User: The target is a CBS domain-containing protein from a Hadesarchaea archaeon.

Target sequence: MSELSLRLRSRGLHMGIPVKELMSEKVVTVEVDTPLAKVAETMRRRNVGCVVVCERGKPVGVITEWDIMRKVVEKNLEPGRFRARDVMSSPLISVTRGTDVMEALKLMVKRRIRRLPVVEGGRLLGIVTLVDLFSVVQERREMVAEVEKIVGRK

Starting minibinder sequence: MITPEELAKMSEEEVREYFRKIPKEEADKIFAEVMRVLKSGEGSPSFQGELSIKAIILAELFLNGKYQ

Here is the predicted structure of the unmutated complex.
């Protein structure tokens, strides 16, 4: 076990990749009063499975396509009666731009969510996804394994 | 080697036990295949959801040193 590998493991839960390096800054949003049909249309037109719901410029919730399926369609409810605020997951679960990748992943596991808005001071800065974060985990493991091969070959 | 389909059907406890027993190289291959499937979006939303839960468990095991 190399010294570098031990250092990475001992701090390693972590370390030192903030979500700001991975987040998408192009986040699709809707307002709390947006009719559900318009929310769905926005998802299709923008080719996204998730939108952030804002109230007077502040992010307050999230809607996924799965939320619409579970909360409205599967319950055979009339979609025309719903606004974004009626379907969104709230209060908003988010992270800050300096949040470490592993902290973000642990939050996703704990809360059973696959997307996290990045928010600071009430401002929406971006969004990260489960796949983005796992890609970093895979890269970190490959880098550590490669370093161990180099330094551990004596 | 377990497939993503088999993994999605396992309980969380079964996943943890399985990955404690297998070699690191096999775990890495399984994780890579899981990532490919999650990226592709193949399968039902339910399958994708279950696979995502299991992938989070794997990430915990990898980075907390829960297997060899």
């Amino acid at each position: 076990m190399s010294e570098l590998s031990l250092r990475l493991r001992s701090r390693g839960l972590h370390m030192g990749i903030p979500v700001k390096e991975l987040m998408s800054e192009k986040v699709v949003t809707v307002e709390v009063d947006t009719p559900l049909a318009k929310v769905a249309e926005t998802m299709r037109r923008r080719n996204v499975g998730c939108v952030v719901v804002c109230e007077r410029g502040k992010p307050v919730g999230v809607i996924t396509e799965w939320d619409i399926m579970r909360k409205v369609v599967e319950k055979n409810l009339e979609p025309g009666r719903f606004r974004a605020r009626d379907v969104m997951s709230s209060p908003l679960i988010s992270v800050t731009r300096g949040t470490d990748v592993m902290e973000a992943l642990k939050l996703m596991v704990k809360r059973r969510i696959r997307r996290l808005p990045v928010v600071e001071g009430g401002r929406l800065l971006g969004i990260v996804t489960l796949v983005d974060l796992f890609s970093v985990v895979q890269e970190r493991r490959e880098m550590v394994a490669e370093v161990e091969k180099i330094v551990g070959r004596k | 080697m377990i497939t993503p389909e088999e993994l999605a059907k396992m309980s969380e406890e079964e996943v943890r036990e399985y990955f404690r027993k297998i070699p690191k190289e096999e775990a890495d291959k399984i994780f890579a295949e899981v990532m490919r499937v999650l990226k592709s979006g193949e399968g039902s939303p339910s399958f994708q959801g279950e696979l995502s839960i299991k992938a989070i468990i794997l990430a915990e095991l990898f980075l907390n040193g829960k297997y060899q």

Reply: All structures here, and every gain or loss in binding, are computed predictions that no measurement has confirmed.

User: The first step makes two swaps in binder helix 4, P45M and A59G. P45 rests against target W66, and A59 against target F134. What happens?

Reply: The variant is predicted to bind worse, so the starting design remains the parent. Its position on the target is too uncertain to read contacts from. Glycine removes a methyl group and tends to loosen helices, which may contribute.

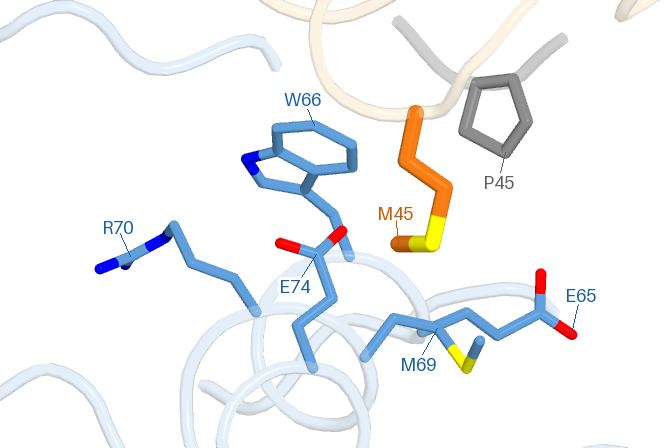
P45M is shown near target W66 and M69, with the old side chain gray, the new one orange and target residues blue. Throughout, dashed lines are the polar contacts of just the one model drawn; the description keeps to bonds found in a majority of the models.

User: What about P45A with L63S? P45 meets target W66, while L63, also in helix 4, meets target M102.

Reply: This pair comes out behind in the prediction, with no reliable placement. Both swaps shrink nonpolar side chains, so lost hydrophobic contact is a plausible cause.

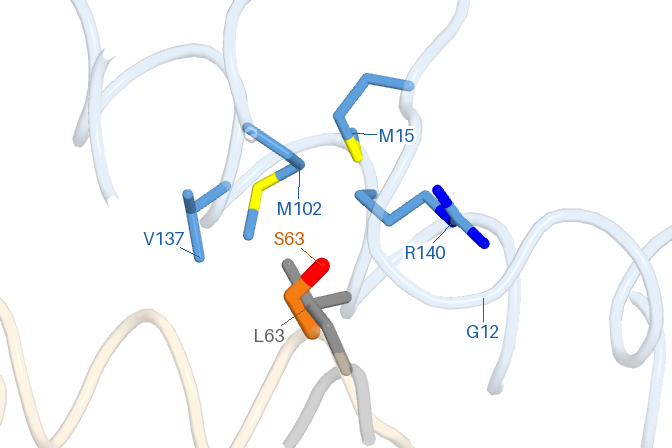
L63S is shown with target M15, M102 and V137.

User: Next are S52R and L63F. In helix 4, S52 lies against target R114 and L63 against target M102.

Reply: Together they are predicted to be damaging. The complex is unresolved, but arginine could repel target R114, and a rigid ring may fit poorly where leucine sits.

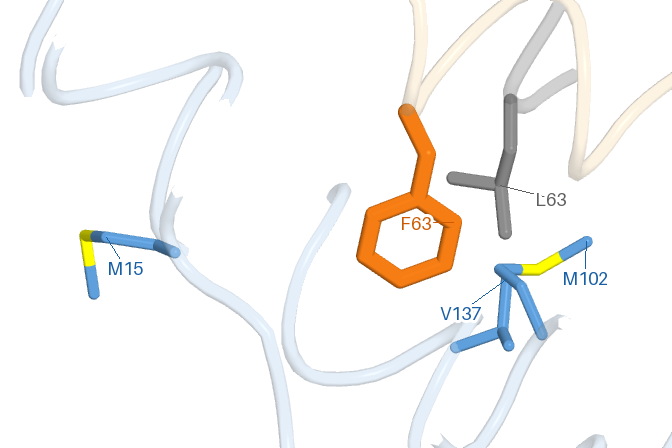
L63F appears beside target M15, M102 and V137.

User: How do K39F and A59F fare? K39, in helix 3, touches target V131, and A59 touches target F134.

Reply: Predicted binding is worse, and the parent stays. No dependable arrangement emerges. Although both target partners are hydrophobic, there may be too little room for added rings.

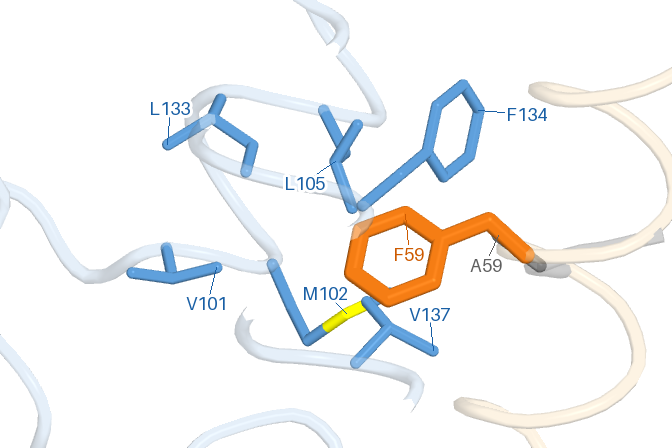
A59F is overlaid on the parent's pose near target M102, L105 and F134.

User: Now take F31Y and G49N. F31, in helix 3, contacts target F134 and Q138, while G49, in helix 4, just grazes target R114.

Reply: This variant is predicted to bind better and becomes the parent. Y31 keeps the Q138 contact and hydrogen-bonds to the backbone of target F134, while N49 brushes target V109 and R112. The binder shifts: S52 draws away from target R114, A59 reaches target M102, I56 meets target K106, and E60 forms a salt bridge with that lysine. The new bond or the new seating could explain the gain, and replacing glycine may also steady the helix.

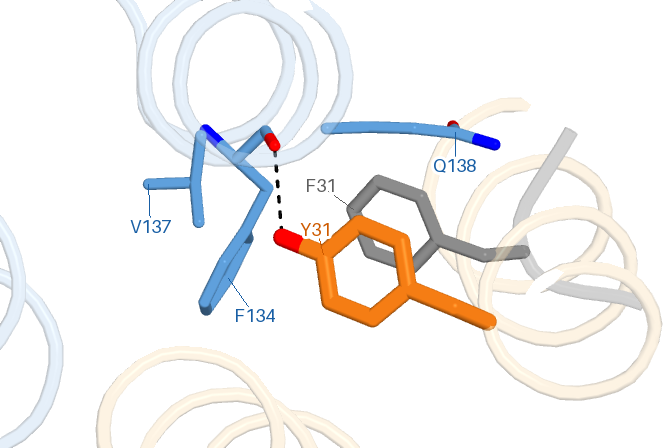
F31Y is drawn with target F134, V137 and Q138.

User: What do D28I and F62M do? D28, in helix 3, makes a salt bridge with target R141, and F62, in helix 4, leans on the same arginine.

Reply: They come out far behind in the prediction, without a trustworthy pose. Removing both a complementary charge and an aromatic face probably leaves R141 poorly held.

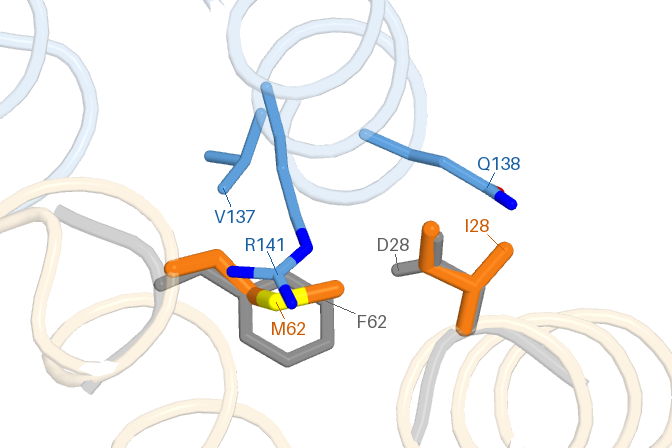
D28I and F62M are overlaid on the parent's pose around target V137, Q138 and R141.

User: Consider K24A with A59I. K24, in helix 3, touches target R141 and pairs with target E148. A59 now sits against target M102 and V137.

Reply: The pair is predicted to be severely damaging, and the binder's placement is unclear. Alanine cannot keep the salt bridge, and isoleucine's branch near the backbone may crowd position 59.

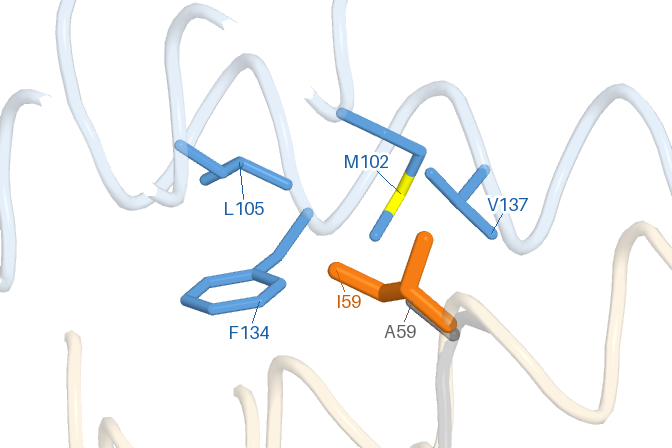
A59I is set on the parent's pose among target M102, F134 and V137.

User: And A27G with A55S? A27, in helix 3, skims target R141, while A55, in helix 4, rests on target F134.

Reply: These are predicted to bind much worse. With no reliable structure, I can only infer that glycine weakens the helix or that a hydroxyl suits the F134 ring less well than alanine's methyl.

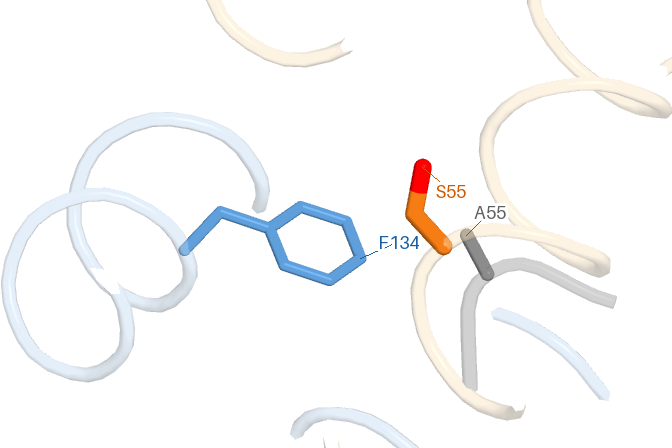
A55S is shown next to target F134.

User: The next step combines S52E and E60V in helix 4. S52 lightly touches target V109, L130 and F134, and E60 has its salt bridge to target K106.

Reply: The prediction puts this far behind the parent and gives no firm pose. Glutamate would bring a charge into a hydrophobic patch, while valine gives up an ion pair. Either could be costly.

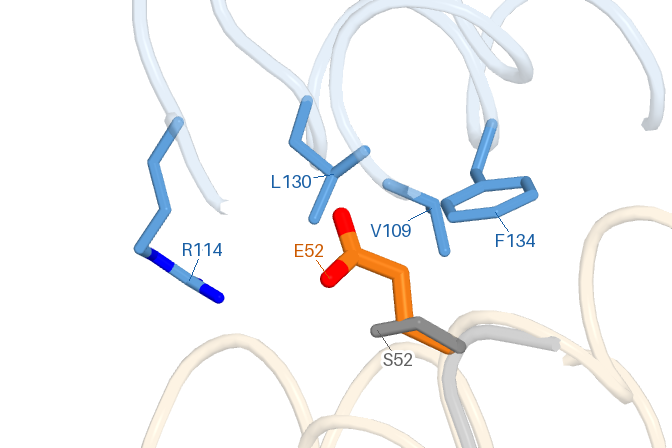
S52E is overlaid on the parent's pose near target V109, L130 and F134.

User: What of L63M and K66Q, both in helix 4? L63 contacts target M102 and V137, while K66 has no lasting partner on the target.

Reply: They are predicted to be tolerated, with binding about unchanged, and the parent is kept. M63 preserves leucine's contacts and adds target I17, while Q66 stays unengaged. Flexible, nonpolar methionine seems a fair substitute here.

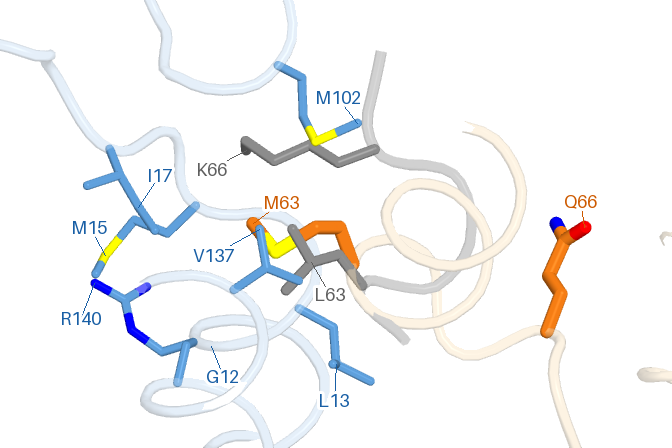
L63M and K66Q are shown with target I17, M102 and V137.

User: Suppose the swaps are K24E and S52V. K24 contacts target R141 and E148, and S52 sits at the edge of target V109, L130 and F134.

Reply: Predicted binding is far worse, and no convincing complex forms. E24 could repel target E148, and branched valine may be awkward in serine's small space.

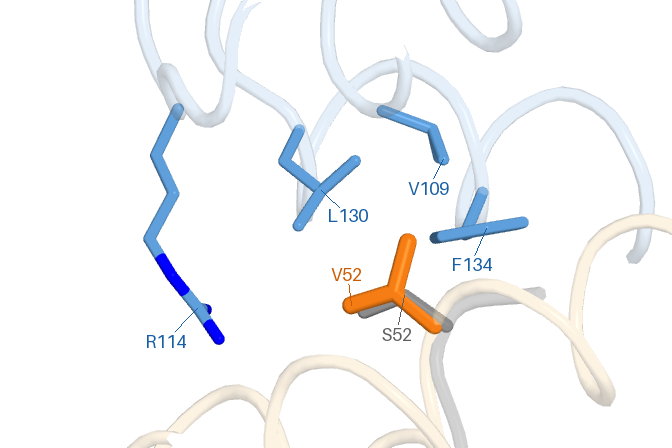
S52V appears with target V109, L130 and F134.

User: How about A27D and A59V? A27 only brushes target R141, and A59 lies against target M102 and V137.

Reply: The pair comes out behind in the prediction. Yet D27 forms a salt bridge with target R141, and V59 adds target F134 to alanine's contacts. Elsewhere, Y31 gains target R141 and M35 gains target S135, while I56 loses target K106 and L63 loses target V137. The contacts give no clear explanation, though valine may disturb the seating of helix 4.

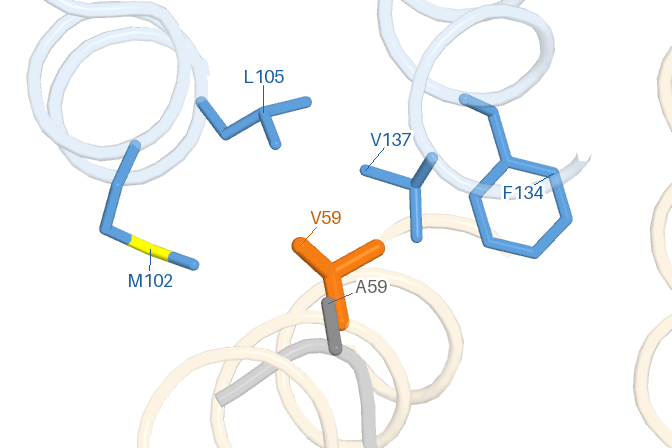
A59V is drawn among target M102, F134 and V137.

User: Next come K24P and Y31F. K24 touches target R141 and pairs with target E148. Y31 contacts target Q138 and bonds to the backbone of target F134.

Reply: These swaps are predicted to be advantageous, and the variant becomes the parent. P24 just grazes R141, and F31 keeps Q138 without the hydrogen bond. Losing contacts does not explain a gain, though proline might stabilize the start of helix 3. Neither that hydrogen bond nor the K24 salt bridge appears essential, which also suggests G49N mattered earlier.

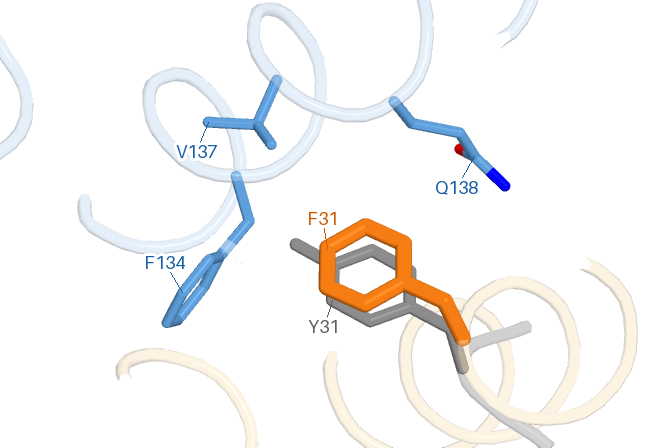
Y31F is shown beside target F134, V137 and Q138.

User: What happens with A55P and E60Q? A55 sits against target F134, and E60 pairs with target K106.

Reply: The variant is predicted to bind much worse and cannot be placed with confidence. Proline in the middle of helix 4 probably distorts it, and neutral glutamine cannot make a salt bridge.

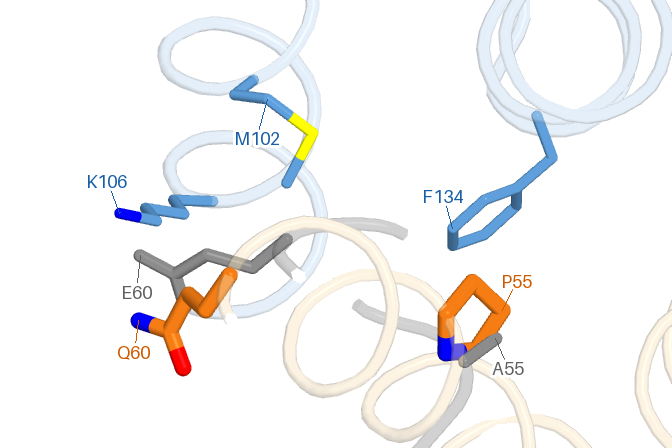
A55P and E60Q are overlaid on the parent's pose near target M102, K106 and F134.

User: Take F62K and L63P. F62 lies along target R141, and L63 touches target M102.

Reply: In the prediction they fall far behind. The binder shifts, both new residues make only glancing contact with R141, and A59 loses target V137. Lysine beside arginine probably causes repulsion, while proline may disrupt the helix.

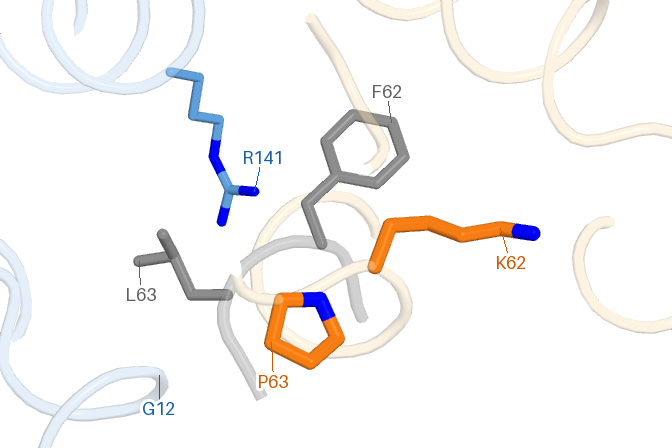
F62K and L63P are shown near target G12 and R141, with the parent laid onto the new pose.

User: What about Q48N and N64Q in helix 4? Q48 skims target R114, and N64 has no steady contact.

Reply: These are predicted to be strongly damaging. N48 still skims R114, and Q64 gains contact with target L13, so the contacts do not account for the loss.

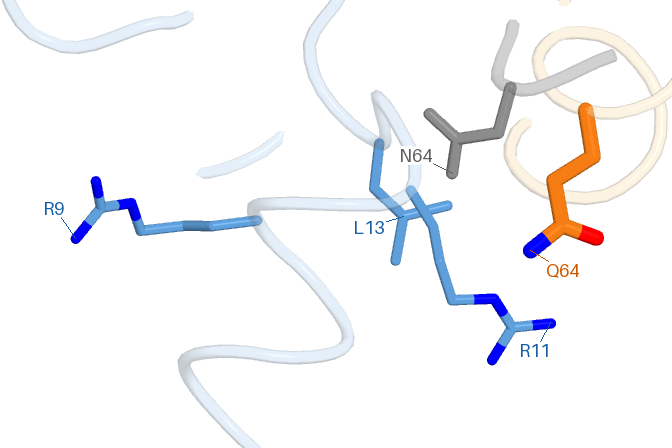
N64Q appears with target R9, R11 and L13.

User: Now A32D and E60R. A32, in helix 3, lightly touches target Q138, and E60 bridges to target K106.

Reply: Binding is predicted to be far worse, with no settled pose. Arginine would turn attraction to K106 into repulsion, and aspartate is less suited to a helix than alanine. Every replacement of E60 so far accompanies a large predicted loss, though always with another swap.

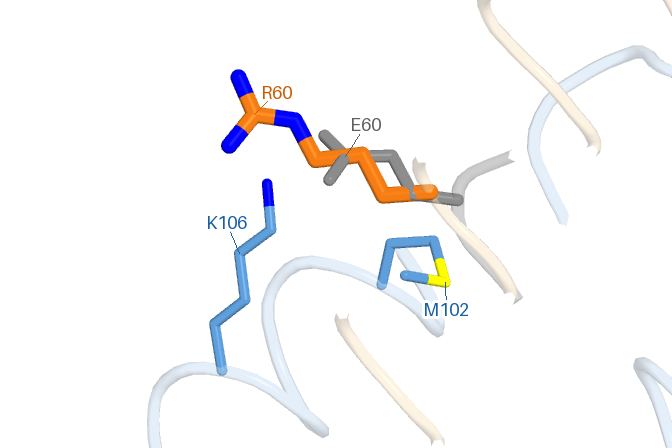
E60R is set on the parent's pose beside target M102 and K106.

User: How do M35Y and A59E fare? M35, in helix 3, contacts target F134, S135 and Q138, while A59 contacts target M102 and V137.

Reply: This variant is predicted to bind far better and becomes the parent. Y35 keeps methionine's partners. E59 keeps alanine's and adds salt bridges to target R140 and R141. As the binder shifts, F31 gains target R141, N49 settles against target V109 and S52 against target F134. L38 loses a backbone hydrogen bond to target R114, and L63 leaves target M102.

Glutamate's unbranched stem may fit where valine, isoleucine and phenylalanine struggle, while its charge reaches arginines that glycine and alanine cannot. The tyrosine ring may also help, and the two contributions cannot be separated.

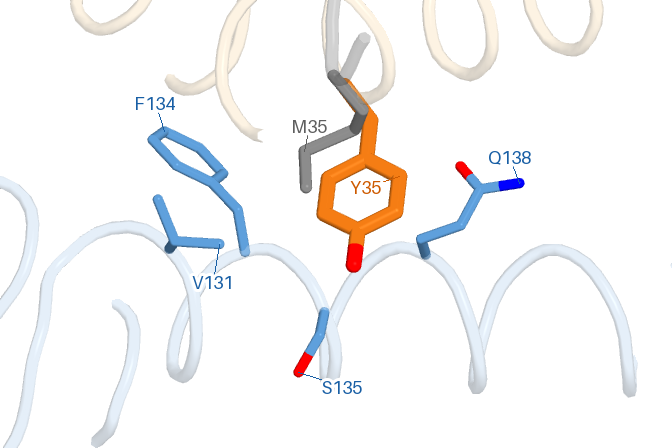
M35Y is drawn with target F134, S135 and Q138.

User: And F31Q with Y67T? F31 contacts target V137, Q138 and R141, and Y67, in helix 4, rests against target L13 and H14.

Reply: They come out far behind in the prediction. Q31 touches and hydrogen-bonds to R141 but gives up the other partners, and T67 has no stable contact. The binder moves, separating Y35 from target S135 and E59 from target R140. A hydrogen bond apparently cannot replace the surface these rings cover.

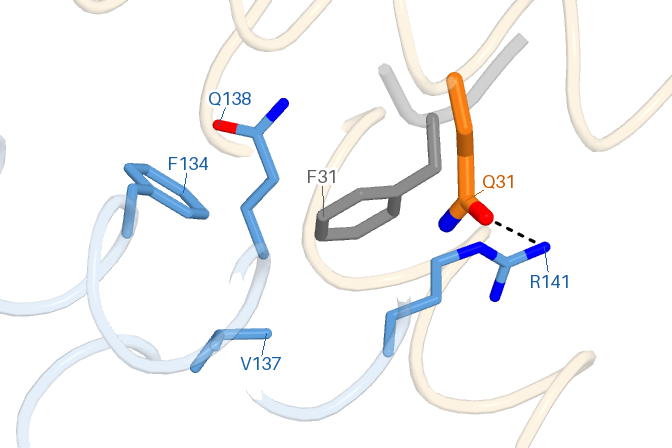
F31Q is shown among target V137, Q138 and R141.

User: Which design is best overall?

Reply: It is the parent carrying K24P, M35Y, G49N and A59E, with F31 restored. It is predicted to bind far better than the start, and its interface is modelled with confidence.

Final sequence: MITPEELAKMSEEEVREYFRKIPPEEADKIFAEVYRVLKSGEGSPSFQNELSIKAIILEELFLNGKYQ

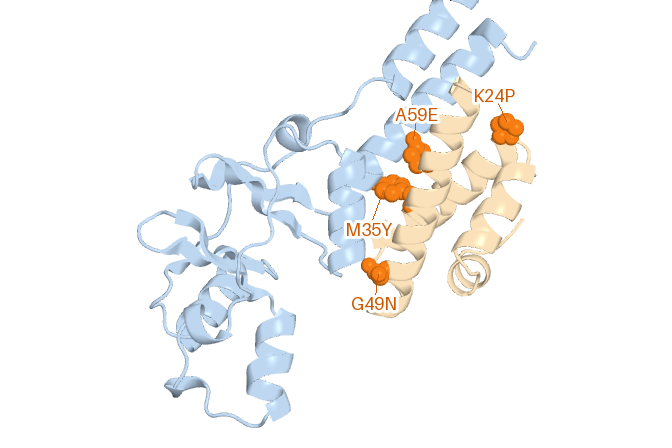
The whole final complex has the target in pale blue, the binder in pale orange and side chains differing from the start as orange spheres.

User: What does this target want from a binder?

Reply: The predictions favor a hydrophobic center around target F134, bordered by complementary charges. Binder Y35, L38 and I56 cover F134, with small residues at 52 and 55 close against it. N49, I53 and I56 meet target V109. Rings suit binder 31, by target Q138, 62, by target R141, and 67, by target L13 and H14. Leucine or methionine appears acceptable at 63.

Acidic side chains are favored at binder 28, facing target R141, at 59, facing target R140 and R141, and at 60, facing target K106. Proline is accommodated at 24, near the start of helix 3.

The predictions disfavor glycine or proline in mid-helix, larger residues at 52, branched or aromatic ones at 59, and positive charges facing the target's arginines and lysine. Since all swaps come in pairs, each preference at a single position remains an inference.